The target is the medium/long-chain acyl-CoA thioesterase YigI from Acidobacteriota.

Target sequence: MPFEHKLNLRVARKHSDGVTVHFALRPEYLNLTGVLHGGVTASIADEAAWHAIENRFGYGARKSTTTEMKVNYLRPIGGKKVIARAYLLRAGATLCVSRVDIYDDRKNLSAIAIVTYMLL

Starting nanobody, numbered sequentially along the chain: QVQLVESGGGLVQAGGSLRLSCAVSGRTSSLAAYGWFRQAPGKEREFVATITEIGGLTLYADSVKGRFTISRDTAKNMVFLQMNSLKIEDTALYYCAVFDPPPITDDDDGESKKYWGQGTQVTVSS

All structures and binding effects here are computed, not measured, and may be mistaken.

## Candidate 1: Phe99→Tyr, Thr105→Val

In the binder's CDR3, Phe99 rests against target Tyr87, Leu89 and Arg99, while Thr105 grazes target Lys107. Relative to the parent, here the starting nanobody, predicted binding deteriorates sharply. No reliable pose emerges. The added hydroxyl may fit poorly, but either substitution could be responsible.

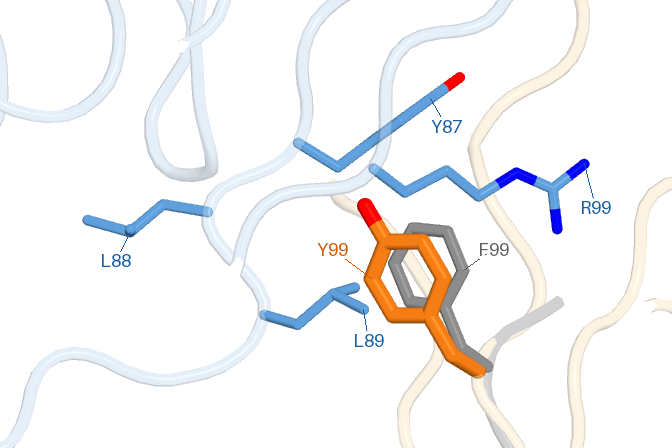
Phe99→Tyr laid onto the parent's pose, with the old side chain gray, the new one orange, and target Tyr87, Leu89 and Arg99 blue. Here and below, any dashes link polar atoms that lie close in one sampled model; the description keeps to bonds found in a majority of the models.

## Candidate 2: Thr50→Ile, Leu59→Tyr, Asp109→Pro

In CDR2, Thr50 contacts target Ile114, and Leu59 contacts target Glu68 and Ile114. CDR3's Asp109 brushes target Arg13. This set is predicted to bind much more tightly, and becomes the parent.

Tyr59 also reaches target Thr116, while Ile50 makes little contact. Pro109 lies against target Arg85 and Tyr103, with a backbone hydrogen bond to Arg85. Binder Asp107 shifts from target Arg13 to His22, Lys81 and Ile83. Proline may favor a better-fitting loop shape, though its contribution is not isolated.

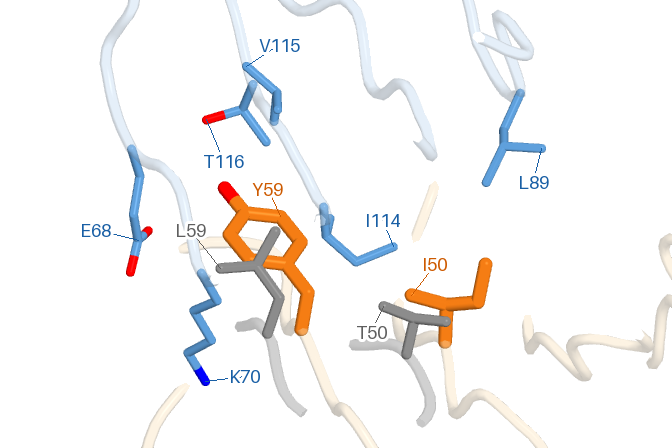
Leu59→Tyr and Thr50→Ile beside target Glu68, Leu89, Ile114 and Thr116.

## Candidate 3: Ile54→Tyr, Asp108→Asn

CDR2's Ile54 sits on target Leu74, Leu109 and Ile112. CDR3's Asp108 forms a salt bridge with target Arg13 and hydrogen bonds with His15 and Thr20. Once both substitutions are introduced, the modeled interaction weakens greatly.

Tyr54 loses target Ile112, and Asn108 holds no steady contact. A neutral amide cannot replace a salt bridge, which plausibly explains part of the loss.

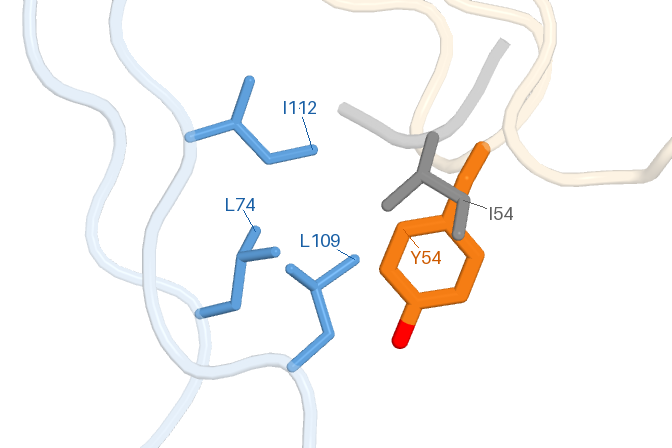
Ile54→Tyr with target Leu74, Leu109 and Ile112.

## Candidate 4: Ile104→Asp, Asp107→Tyr

In CDR3, Ile104 leans on target Tyr103 and Lys107. Asp107 pairs with target Lys81, touches Ile83 and makes a backbone hydrogen bond to His22. These substitutions yield a far looser predicted binder, with no dependable pose. Putting charge into a packing contact while removing a salt bridge could hurt at both sites.

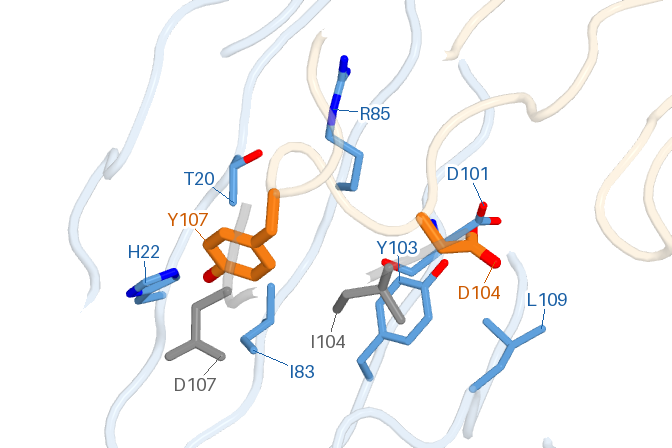
Asp107→Tyr and Ile104→Asp laid onto the parent's pose, near target His22, Ile83 and Tyr103.

## Candidate 5: Thr105→Ser, Asp108→Phe, Glu111→Asp

Within CDR3, Thr105 skims target Lys107, Asp108 engages target Arg13, His15 and Thr20, and Glu111 hydrogen-bonds to target Ser16 between His15 and Asp17. When the three substitutions are modeled, the complex is strongly destabilized.

The binder cannot be placed confidently. Phenylalanine lacks aspartate's polar group, and the shorter Asp111 may not reach target Ser16.

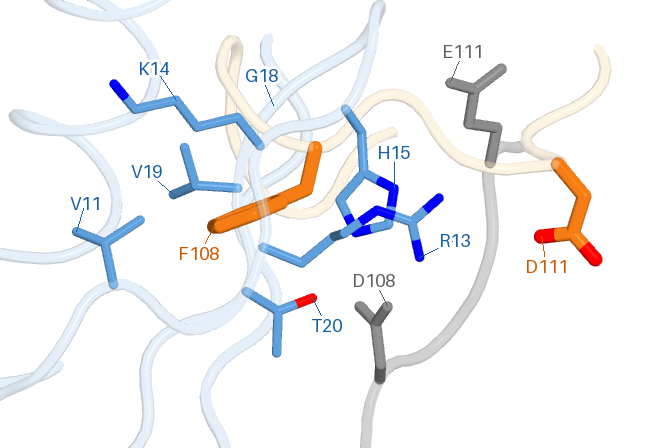
Glu111→Asp and Asp108→Phe laid onto the parent's pose, near target Arg13, His15 and Thr20.

## Candidate 6: Leu31→Gln, Thr52→Trp, Gly110→Tyr

Backbone hydrogen bonds link CDR1's Leu31 to target Arg99, and CDR3's Gly110 to target Arg85 and Tyr87. CDR2's Thr52 just reaches target Arg99 and Ile112. Relative to the parent, predicted binding deteriorates severely.

No convincing pose remains. Tryptophan may be too bulky here, and replacing glycine may distort a hydrogen-bonded stretch of backbone.

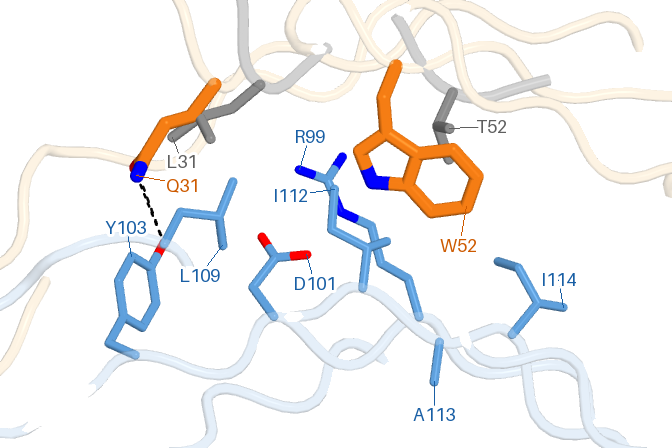
Thr52→Trp and Leu31→Gln near target Arg99, Tyr103 and Ile112.

## Candidate 7: Tyr59→Ala, Lys114→Arg

Binder Tyr59 covers target Glu68, Ile114 and Thr116, while CDR3's Lys114 hardly reaches target Leu88. This pair is predicted to bind much more tightly, and is carried forward.

Arg114 hydrogen-bonds to the backbone of target Leu88 and Leu89. Ala59 makes little contact, but framework Phe47 gains packing against target Arg90 and Leu95. Arginine's longer reach and multiple donors are a likely source of the gain, though the repacking may also contribute.

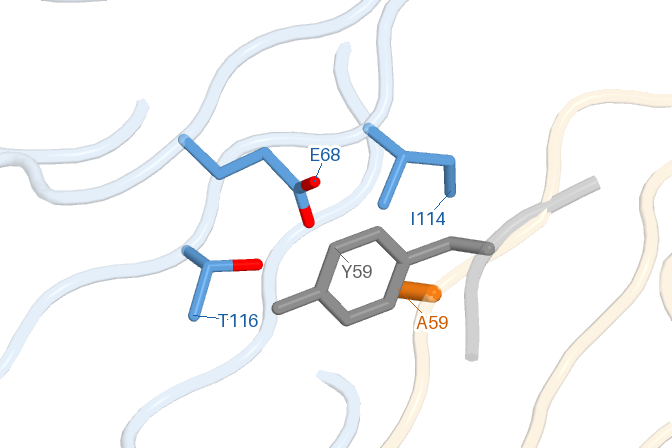
Tyr59→Ala opposite target Glu68, Ile114 and Thr116.

## Candidate 8: Leu57→Ile, Asp107→Met

CDR2's Leu57 spans two target strands, Lys70 to Asn72 and Ile112 to Ile114. Binder Asp107 now pairs with both target Lys81 and Lys107. Once these substitutions are introduced, the predicted interaction weakens.

Ile57 loses target Val71 and Ala113. Met107 keeps the backbone bond to target His22 and still packs, but forms neither salt bridge. Poorer shape fit and lost charge pairing could both matter.

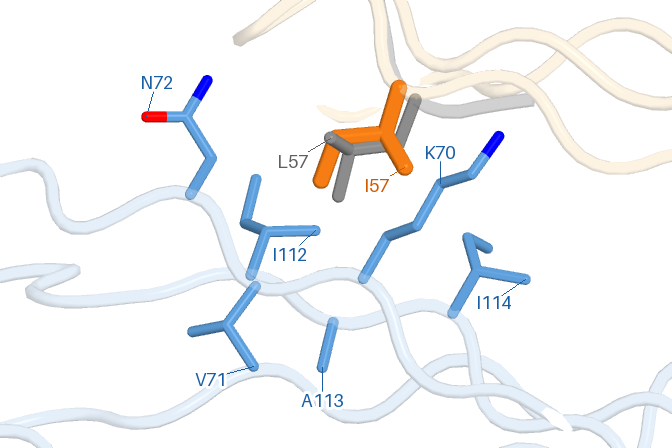
Leu57→Ile across target Lys70, Asn72, Ile112 and Ile114.

## Candidate 9: Pro109→Leu, Arg114→Val

Binder Pro109 sits against target Arg85, and Arg114 holds the backbone of target Leu88 and Leu89. Together the substitutions yield a much looser predicted binder.

Val114, with no side-chain donor, makes no lasting contact. Leu109 still touches target Arg85, but binder Asp107 and Asp108 lose hydrogen bonds to target His22, His15 and Thr20. That fits the idea that proline positions its neighbors.

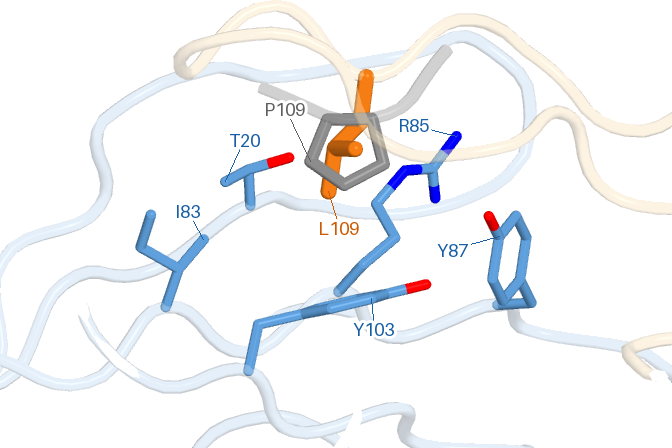
Pro109→Leu among target Thr20, Arg85, Tyr87 and Tyr103.

## Candidate 10: Asp108→Tyr, Pro109→Tyr

Binder Asp108 bonds to target Arg13, His15 and Thr20, and Pro109 to target Arg85. When both tyrosines are modeled, the complex is greatly destabilized.

Tyr108 finds no steady partner, Tyr109 shifts to target His15 and Thr20, and binder Asp107 loses target His22, Lys81 and Ile83. Two large rings probably disrupt the fit of this polar turn.

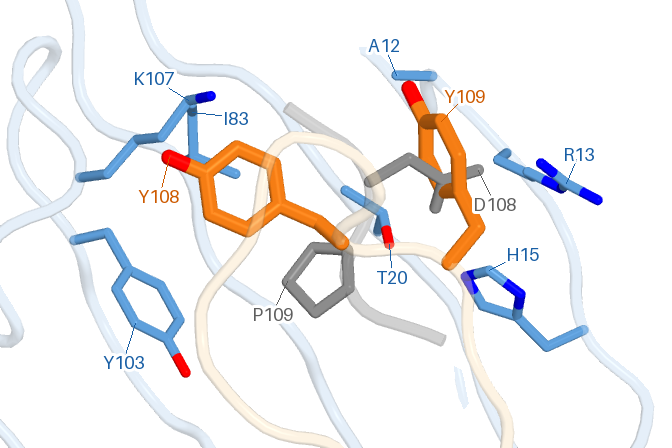
Pro109→Tyr and Asp108→Tyr near target Arg13, His15, Thr20 and Ile83.

## Candidate 11: Ala59→Tyr, Phe99→His

Binder Ala59 only brushes target Ile114 and Thr116, and Phe99 now contacts just target Leu89. Relative to the parent, predicted binding improves, and both substitutions are kept.

Tyr59 hydrogen-bonds to target Glu68 and Thr116 and lies along Met69, Lys70 and Ile114. His99 contacts target Tyr87 and Leu89 and hydrogen-bonds to Arg99. Its compact polar ring may fit where the larger tyrosine of candidate 1 does not. Since candidate 7 improves while losing Tyr59, that residue's value may depend on its surroundings.

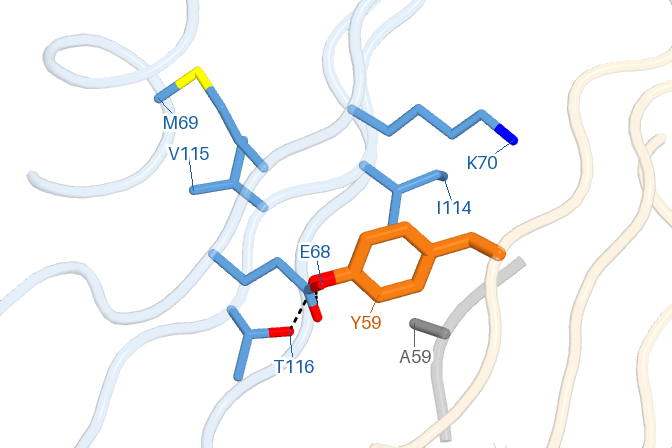
Ala59→Tyr along target Glu68, Met69, Lys70, Ile114 and Thr116.

## Candidate 12: Thr52→Met, Leu57→Trp, Ser112→Lys

Binder Thr52 touches target Ile112, and Leu57 touches target Lys70 and Asn72. CDR3's Ser112 hydrogen-bonds to target Asp17 and rests on Tyr87. This set is expected to bind far more loosely than the parent. No trustworthy pose results. All three side chains grow, so crowding is a reasonable guess.

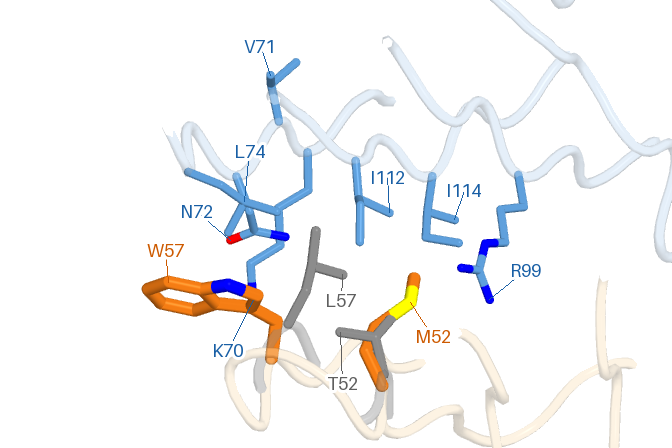
Leu57→Trp and Thr52→Met near target Lys70, Asn72 and Ile112.

## Candidate 13: Pro101→Ile, Arg114→Lys

CDR3's Pro101 lies against target Tyr87 and Arg99, and Arg114 bonds to the backbone of target Leu88 and Leu89. Once the pair is introduced, the computed interaction weakens markedly.

Ile101 keeps the same partners, but Lys114 loses the hydrogen bonds, and framework Phe37 and Glu44 release target Arg90. Positive charge alone seems insufficient at binder position 114, although losing proline's rigidity may also count.

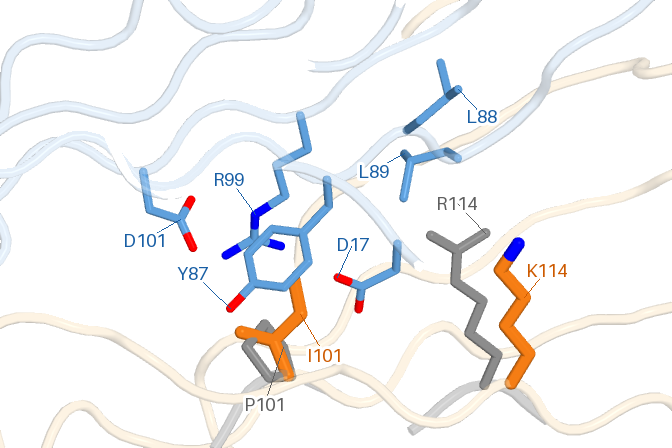
Pro101→Ile and Arg114→Lys with target Tyr87, Leu88, Leu89 and Arg99.

## Candidate 14: Gly55→Leu, Glu111→Asn

CDR2's Gly55 makes a backbone hydrogen bond to target Asn72. Binder Glu111 bonds to target Ser16 and touches His15 and the like-charged Asp17. These substitutions yield a looser predicted binder.

Leu55 loses its backbone bond and merely grazes target Leu74. Asn111 keeps a bond to target Ser16 but loses that residue's backbone and His15. Relieving the charge repulsion apparently does not cover these losses.

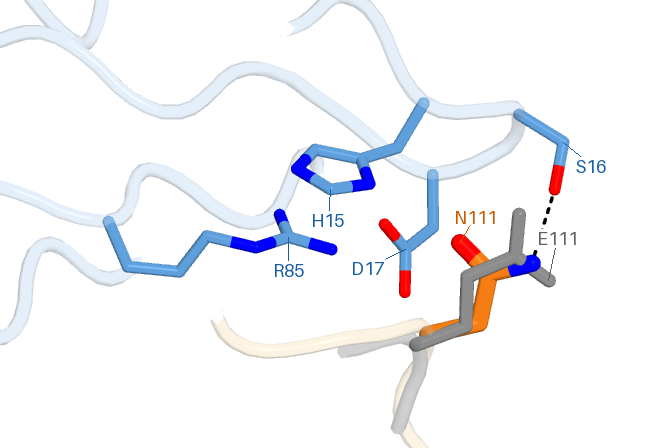
Glu111→Asn beside target His15, Ser16 and Asp17.

## Candidate 15: Tyr59→Leu, His99→Phe

Binder Tyr59 hydrogen-bonds to target Glu68 and Thr116, and His99 to target Arg99. When the two reversions are modeled, the complex is destabilized.

Leu59 still touches target Glu68, Ile114 and Thr116, while Phe99 retains only target Leu89. Neither side chain can hydrogen-bond, suggesting that polar groups help at one or both sites.

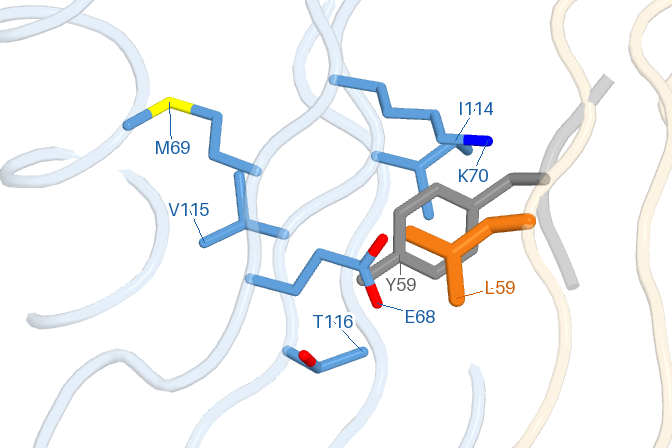
Tyr59→Leu facing target Glu68, Lys70, Ile114 and Thr116.

## What the predictions favor

The best design is candidate 11, predicted to bind far better than the start. It carries Thr50→Ile, Leu59→Tyr, Phe99→His, Asp109→Pro and Lys114→Arg.

Final sequence: QVQLVESGGGLVQAGGSLRLSCAVSGRTSSLAAYGWFRQAPGKEREFVAIITEIGGLTYYADSVKGRFTISRDTAKNMVFLQMNSLKIEDTALYYCAVHDPPPITDDDPGESKRYWGQGTQVTVSS

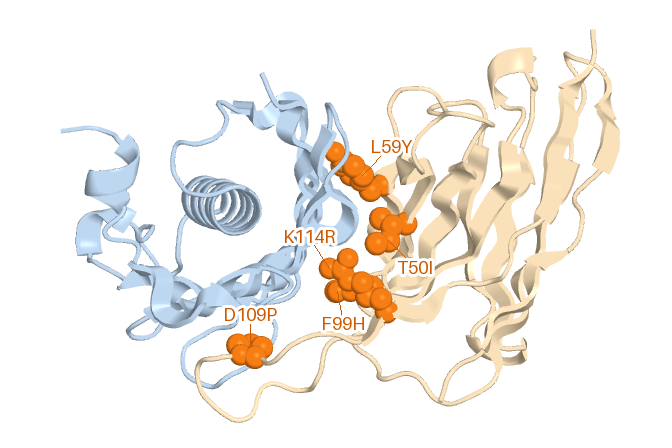
The final complex, with the target pale blue, the binder pale orange and side chains that differ from the start as orange spheres.

Every candidate combines substitutions, so preferences at single positions are inferences. In the binder's CDR3, the predictions favor arginine at 114 to reach the backbone of target Leu88 and Leu89, and proline at 109 against target Arg85. They also favor aspartates at 107 and 108, facing target Lys81, Lys107 and Arg13.

On the target's strands, they favor binder Tyr59 and His99 together, rings that both pack and hydrogen-bond, alongside aliphatic Ile54 and Leu57. Framework Phe37 and Glu44, never varied here, flank target Arg90.

The predictions disfavor neutralizing the two aspartates, replacing the binder's glycines at 55 and 110 or prolines at 101 and 109, shortening Glu111, and adding bulk at 52, 54, 57 or 112.